# Nanobody variants against a Micrococcales N-acetyltransferase

Target, an N-acetyltransferase from Micrococcales: MSLNCQLPWYGPIVRIEPEPVIVASTVILRPWCAQDVTALTEIYRDPVSMQYIDVPQPYDANRATEFVLRAAGSRAAGTAFHYAVTLPDADTVLGSAYLHNIATSEVASDVSFLIHPRHRGRGWATAALVALSDAALHAGFRHIYARIDPSNSASESVVARAGFSRLRVEEGEVCWSRP

Starting nanobody (numbered sequentially, not by an antibody scheme): AVQLQASGGGFVQPGGSLRLSCAASGFTVSFEAMGWFRQAPGKEREFVSAIRVSGSKTYYADSVKGRFTISRDNSKNTVYLQMNSLRAEDTATYYCARLFHPFGIVRRFHYDVDVWGQGTQVTVSS

The predicted pose of the binder on its target:
């Protein structure tokens, strides 16, 4: 609960929320659920990924359970929209993608993604990013930003293939946008 | 009920020191990334400092680096901000926050705040 967010709503309520399930040709993006706890712990125990991610180690089932609940809460509040990235079977979890850092005045959101290293190199990160950013633009966001560490050339390649354009360096990160 | 209670603000002369405290209830502070933010009148809320879940890595805005120190005391479930060499520009309402998991690039925190504390006022004036 934010002290800065106690604004009265006197005008029309504008709600921008992408569909909870996004079906694309090679991936499905869906809300995280309790059945995903094992997959979450596997994703966040990988030591290579952990150099880029601030989660406790070892990442146990309790932390994964809390994540599922907090992700649902963020969606209900409209502050972030978290998705499990799955194969078309909707069960095989490949990774995570989400919209966050929502700027209401600009009508914009950041987008972030993580595909488990065992599933990388198969185009799934690009597919997830395209699907989520398309859904976000369709839902009414005017700008979608990806902020990538300049040393992370793999992620920069993904956002370039997903149709993002390189804008500027901001606070030590490269900002990419769609449109 | 998850709550954050910030305290320790007050009036101080330039060059002085204050220590802010943020007592947490409803969760264990040592298992969370925690941060401090501030908002001066007429300005947007801005990042001040953060401490990672793993405990040893800390981050500071350039404007406070070298003067402010974030820490935590797990036995008291409390996060601190030690503010030294205070300047007039440090005058603001200070808020502590629980940070949601930063997915993606963590070299620089891009924080999703999921719990805000109530603010505590710090006023630096001669």
């Amino acid at each position: 609960m934010s002290l800065n967010c106690q604004l009265p709503w006197y005008g029309p309520i504008v709600r921008i929320e992408p569909e909870p399930v996004i079906v694309a040709s090679t991936v499905i993006l869906r809300p995280w659920c309790a059945q995903d706890v094992t997959a979450l712990t596997e994703i966040y125990r990988d030591p290579v990924s952990m150099q880029y991610i601030d989660v406790p180690q070892p990442y146990d089932a309790n932390r994964a359970t809390e994540f599922v609940l907090r992700a649902a809460g963020s969606r209900a509040a409209g502050t972030a929209f978290h998705y499990a990235v799955t194969l078309p079977d909707a069960d095989t979890v490949l990774g995570s993608a989400y919209l966050h850092n929502i700027a209401t005045s600009e009508v914009a959101s950041d987008v972030s993604f993580l595909i488990h290293p065992r599933h990388r190199g198969r185009g799934w990160a690009t597919a997830a990013l395209v699907a989520l950013s398309d859904a976000a633009l369709h839902a009414g966001f005017r700008h979608i930003y990806a902020r990538i560490d300049p040393s992370n050339s793999a992620s920069e390649s993904v956002v370039a293939r997903a149709g993002f354009s390189r804008l500027r360096v901001e606070e030590g990160e490269v900002c990419w946008s769609r449109p | 009920a998850v709550q954050l209670q910030a305290s320790g603000g007050g009036f101080v002369q330039p060059g002085g020191s204050l220590r802010l405290s943020c007592a947490a209830s409803g969760f264990t502070v040592s298992f969370e990334a925690m941060g401090w933010f501030r908002q001066a009148p007429g300005k947007e809320r801005e990042f001040v400092s953060a401490i990672r879940v793993s405990g040893s890595k800390t981050y500071y805005a350039d404007s406070v680096k070298g003067r402010f120190t974030i820490s935590r005391d797990n036995s008291k479930n409390t996060v601190y901000l030690q503010m030294n060499s205070l300047r007039a520009e440090d005058t603001a309402t200070y808020y502590c926050a629980r940070l949601f998991h930063p997915f993606g690039i963590v070299r620089r925190f891009h924080y999703d705040v999921d719990v805000w504390g109530q603010g505590t006022q710090v006023t630096v004036s001669s």

All structures and binding effects here were predicted by evaluating computer models of the complex, and none was measured.

## CDR3 and the target's aromatic residues

The first candidate had glycine in place of the binder's Ile105, which lay against target Ile148. The edit was predicted to be neutral, and the starting design remained the baseline. Gly105 only grazed target Asp149 and Glu173, so the isoleucine probably contributed little in this pose.

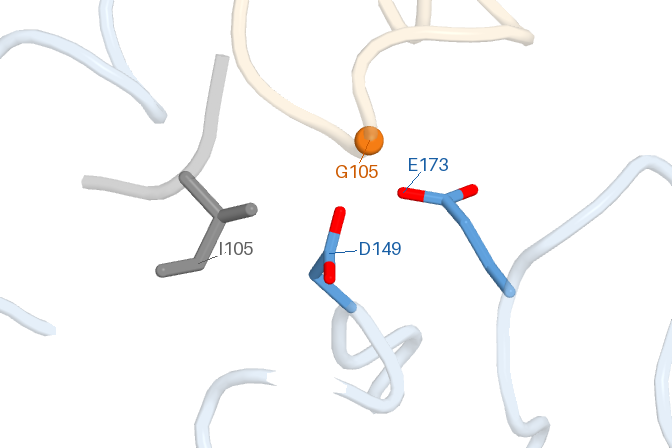
Glycine (orange) in place of Ile105 (gray, old binder overlaid on the new pose), with target Asp149 and Glu173 (blue). The close-ups each come from a single predicted structure, whose polar contacts are dashed; the text counts only contacts that most of the models share.

Aspartate in place of Phe100 removed a ring that rested on target Phe67, Arg70, Ala71 and His82. The predicted effect was negative. The candidate could not be placed reliably, perhaps because a small charged group cannot replace broad aromatic packing.

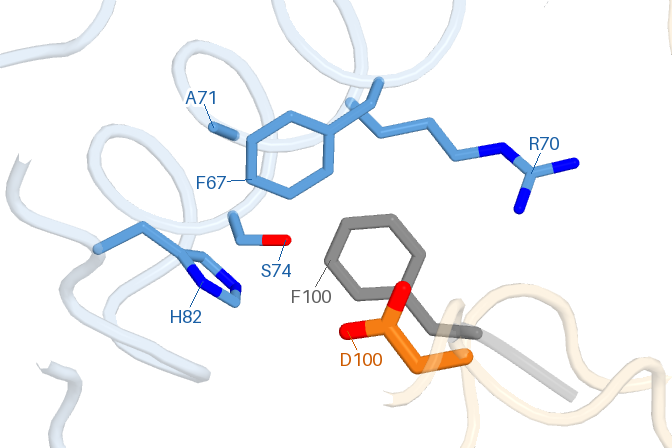
Aspartate in place of Phe100, with target Phe67, Arg70, Ala71 and His82.

Tyrosine in place of Ala33, in CDR1, came with valine in place of Phe103. The alanine had skimmed target Asp54, while the phenylalanine contacted target Tyr44, Phe67 and Tyr98, its backbone hydrogen-bonding to Tyr98. This candidate was inferior by the score. Its pose was uncertain, and either crowding at position 33 or lost packing at 103 could have been responsible.

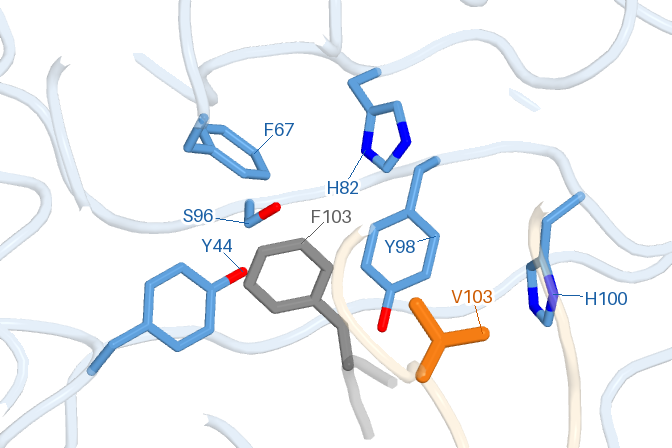
Valine in place of Phe103, with target Tyr44, Phe67 and Tyr98.

## Around target Tyr52 and Asp54

Another candidate carried tryptophan in place of Gly104 and tyrosine in place of Phe109. The glycine had only brushed target Tyr52, Ile53, Tyr98 and Phe113, and the phenylalanine had no lasting contact. The pair was predicted to be strongly beneficial, and both edits entered the baseline.

In a shifted pose, Trp104 formed a backbone-to-backbone hydrogen bond with target Tyr52, and Tyr109 hydrogen-bonded to target Asp54. The binder's Phe103 left target Tyr44 and met His100, while its Ile105 reached target Arg147. The new bonds plausibly anchored CDR3, though this comparison could not separate the edits.

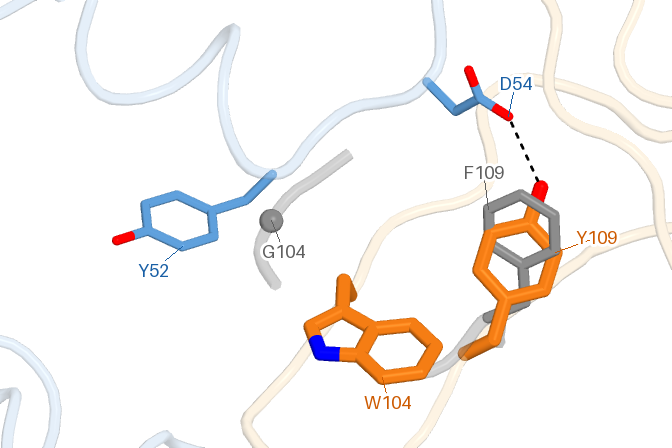
Tryptophan in place of Gly104 and tyrosine in place of Phe109, old binder overlaid, with target Tyr52 and Asp54.

Phenylalanine in place of His101 was combined with leucine in place of Tyr109. The histidine had touched target Tyr44, Val55, Tyr59 and Phe67, and the tyrosine had bonded to target Asp54. The combination was predicted to be deleterious. Phe101 sat among target Tyr44, Ile53, Phe67, His82 and Tyr98, but Leu109 found no stable partner, making the lost hydrogen bond a possible cause.

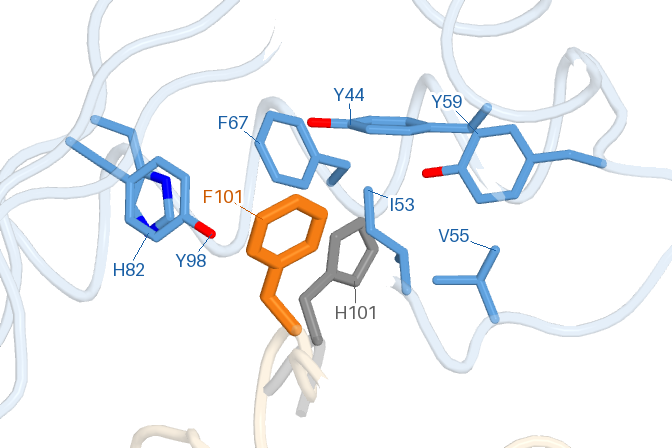
Phenylalanine in place of His101, with target Tyr44, Ile53, Phe67, His82 and Tyr98.

Tyrosine in place of His101 altered the same site, this time alongside leucine in place of Arg108. The arginine had touched target Glu171 and formed a salt bridge with Glu173, close to the target's like-charged Arg147. The predicted effect was neutral, and the baseline stood. Tyr101 packed broadly and hydrogen-bonded to target Tyr59, whereas Leu108 made no persistent contact. A gain at one position may have offset a loss at the other.

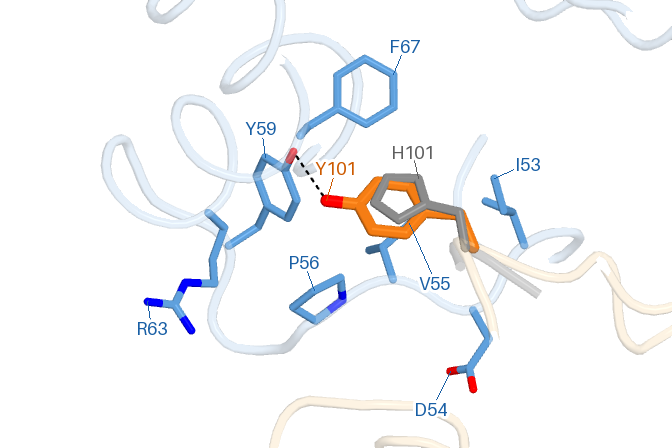
Tyrosine in place of His101, with target Ile53, Val55, Pro56, Tyr59 and Phe67.

## The strand bearing target Tyr98 and His100

Methionine in place of Phe103 accompanied tyrosine in place of Asp112. The phenylalanine had leaned on target Ile53 and His100, and the aspartate had hydrogen-bonded to target His100 and the backbone of Asn101. By the score, this candidate was far inferior. Met103 made only glancing contact, and Tyr112 turned to target Thr79 and Ala80. Both positions had let go of His100, which may have loosened the loop.

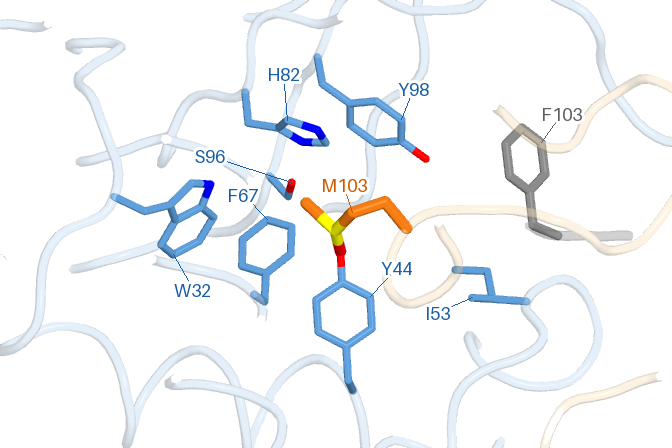
Methionine in place of Phe103, old binder overlaid, with target Tyr44, Ile53, Phe67 and Tyr98.

Methionine in place of Phe103 was then tested alone, again removing the ring from target Ile53 and His100. The predicted effect was strongly negative, so this edit sufficed for a large loss. Met103 scarcely reached target Tyr52, and the binder's Ile105 lost target Arg147. A flexible chain without strong hydrogen-bonding groups apparently had little to hold it here.

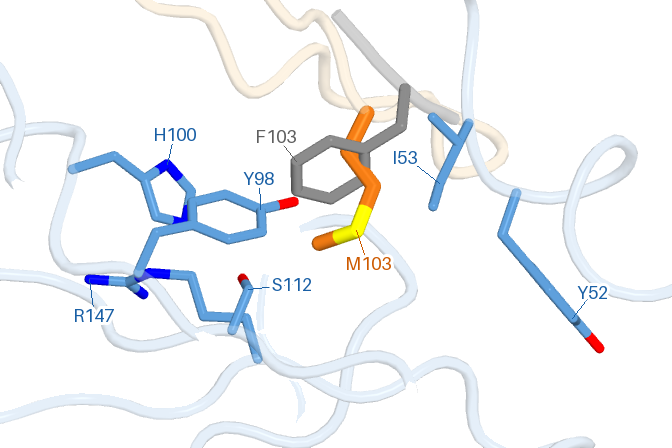
Methionine in place of Phe103, with target Tyr52, Ile53 and His100.

Arginine in place of Phe103 exchanged the same ring for a charged side chain. This edit was predicted to be beneficial and joined the baseline. Arg103 hydrogen-bonded to target Tyr98 and lay against target Ser112, while the binder's Arg108 gained contact with target Glu170. Arginine's reach and hydrogen-bond donors likely suited this partly polar surface.

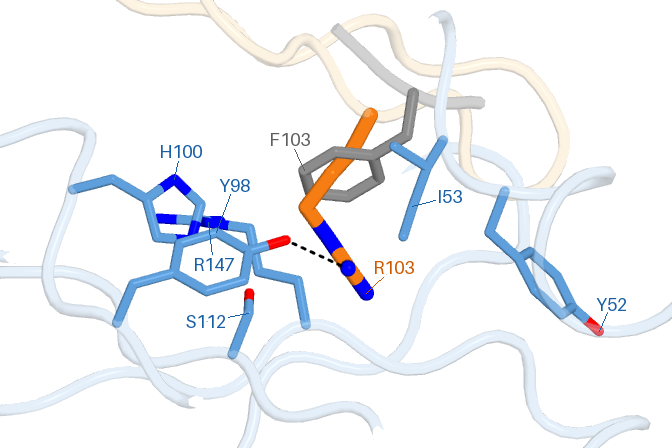
Arginine in place of Phe103, with target Tyr98, His100 and Ser112.

## From target Tyr52 to the acidic residues around Glu173

Threonine in place of Trp104 shrank a residue whose backbone bonded to that of target Tyr52. The edit was predicted to be strongly deleterious. That bond survived and the binder's Arg103 even gained contacts, but its Ile105 lost target Arg147, and its Val106 lost target Asp149 and Gly172. Contacts at position 104 did not explain the result, although tryptophan may have helped position its neighbours.

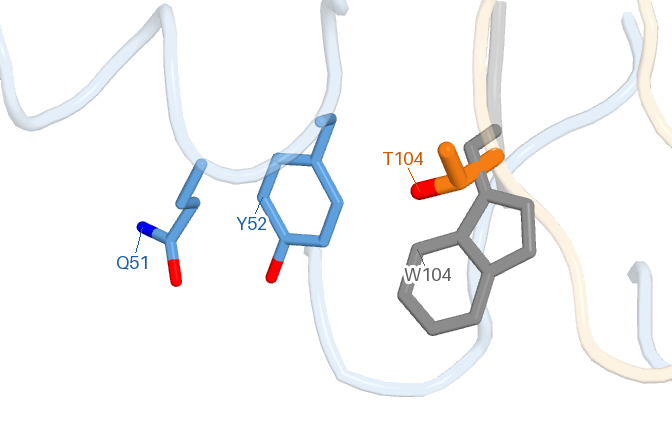
Threonine in place of Trp104, with target Gln51 and Tyr52.

The next candidate had aspartate in place of Phe31, in CDR1, and asparagine in place of His110. The phenylalanine had rested on target Arg63, and the histidine had touched target Arg147 and hydrogen-bonded to Glu173. The predicted effect was strongly negative. Asp31 held Arg63 only through a backbone hydrogen bond, and Asn110 moved to target Asn101. Losing either ring's contacts could have accounted for the decline.

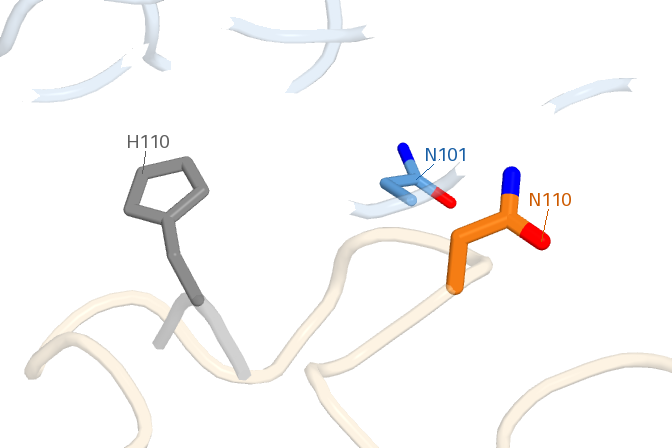
Asparagine in place of His110, old binder overlaid, with target Asn101.

Asparagine in place of Arg52, in CDR2, was paired with valine in place of Ile105. The arginine had formed a salt bridge with target Asp54, and the isoleucine had contacted target Arg147, Asp149 and Glu173. Superior by the score, this candidate became the baseline. Asn52 hardly met Asp54, but Val105 added target Ile148, and the binder's Trp104 settled against target Tyr52, Ile53 and Asp54. One or both smaller side chains may have let CDR3 sit closer.

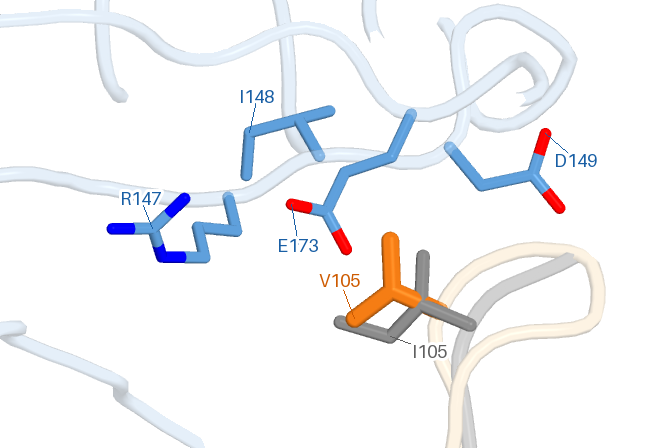
Valine in place of Ile105, with target Arg147, Ile148, Asp149 and Glu173.

Histidine in place of Val105 changed the residue nestled among target Arg147, Ile148, Asp149 and Glu173. It was predicted to be highly deleterious. His105 kept only Glu173, to which it hydrogen-bonded, and the binder's Arg108 lost its packing against target Glu170. The larger polar ring probably fitted this space poorly.

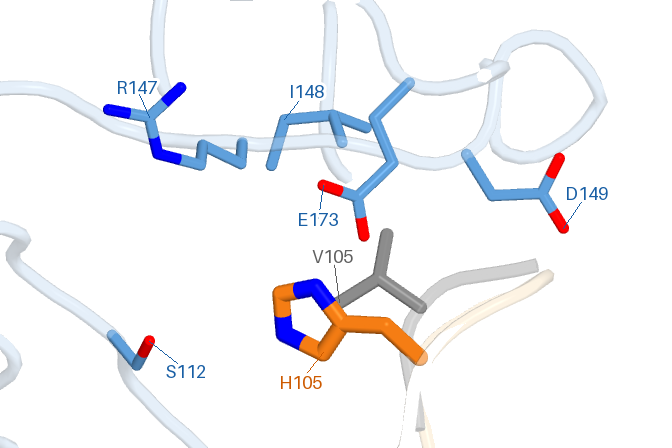
Histidine in place of Val105, with target Arg147, Ile148, Asp149 and Glu173.

Tyrosine in place of Asn52 came with isoleucine in place of His110. The asparagine had just brushed target Asp54, and the histidine had hydrogen-bonded to target Glu173. Together their predicted effect was negative. The new tyrosine lay against Asp54, while Ile110 went to target Asn101. Both replacements of His110 had thus lost the Glu173 bond, a plausible cause, though neither was tested alone.

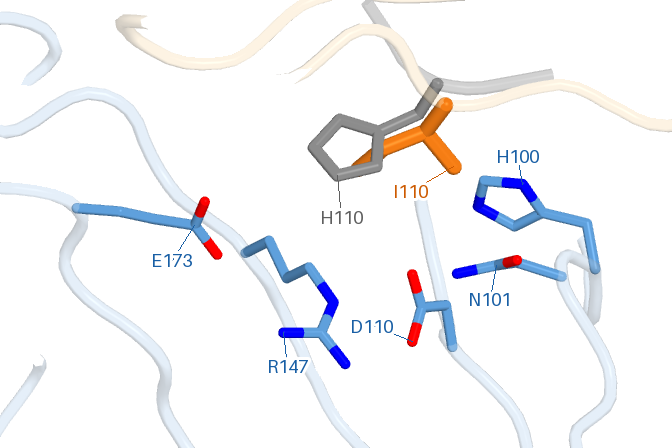
Isoleucine in place of His110, with target His100, Asn101, Arg147 and Glu173.

Glycine in place of Trp104 removed the side chain covering target Tyr52, Ile53 and Asp54. The candidate was far inferior by the score. The backbone bond persisted, but the packing vanished, and the binder's Phe31 lost target Pro56 and Arg63. As with threonine, the backbone bond seemed insufficient without the large ring.

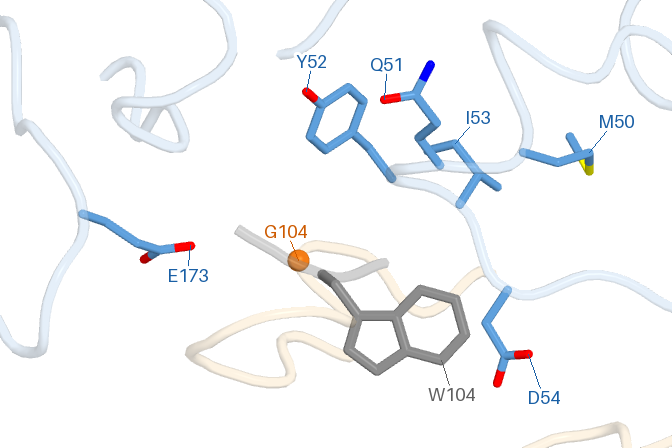
Glycine in place of Trp104, with target Tyr52, Ile53 and Asp54.

## The helix bearing target Phe67 and Arg70

Aspartate in place of Phe100 was tried on the current baseline, where the ring touched target Phe67, Arg70, Ala71, Ser74 and His82. The edit was predicted to be strongly deleterious. No dependable pose emerged, suggesting that even a nearby target arginine could not make a carboxylate substitute for the ring.

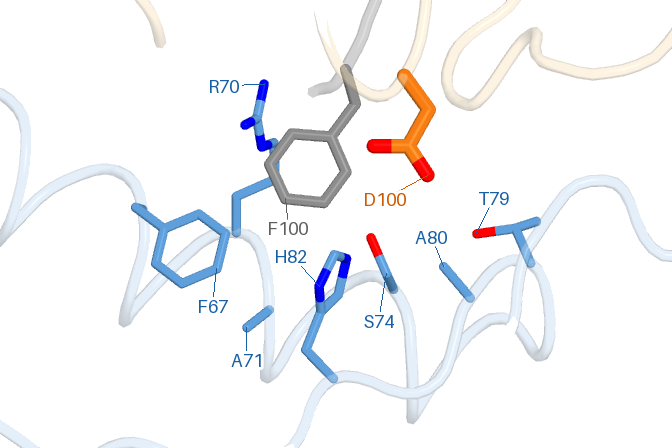
Aspartate in place of Phe100, with target Phe67, Arg70, Ala71, Ser74 and His82.

## The whole interface

The best design, far superior to the start by the score, carried Asn52, Arg103, Trp104, Val105 and Tyr109: AVQLQASGGGFVQPGGSLRLSCAASGFTVSFEAMGWFRQAPGKEREFVSAINVSGSKTYYADSVKGRFTISRDNSKNTVYLQMNSLRAEDTATYYCARLFHPRWVVRRYHYDVDVWGQGTQVTVSS

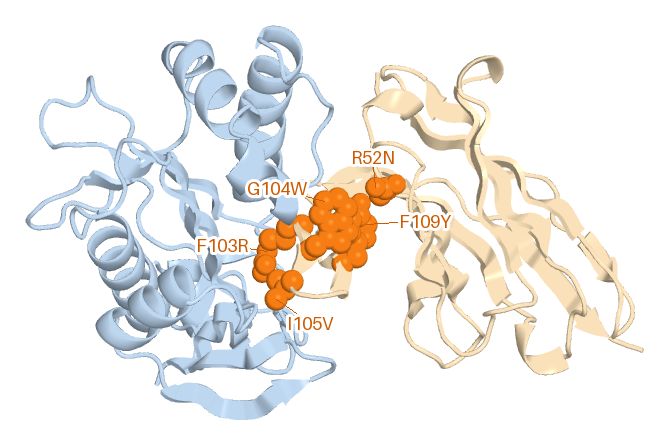
The final complex, with the target pale blue, the binder pale orange and side chains that differ from the start as orange spheres.

The predictions favored an interface carried mainly by CDR3. The clearest preferences were phenylalanine at binder position 100 against the target helix, arginine at 103 donating hydrogen bonds to the strands (target His100 and Ser112 in the final model), tryptophan at 104 over target Tyr52 to Asp54, and a compact nonpolar residue at 105.

Evidence from paired edits, and therefore less certain, supported the binder's Tyr109 bonding to target Asp54, its His110 bonding to target Glu173, and its Phe31 resting on target Arg63. The predictions disfavored aspartate at 100, methionine at 103, small residues at 104 and histidine at 105. Salt bridges alone were a poor guide, since those from binder positions 52 and 108 were each lost in paired edits without a net predicted penalty.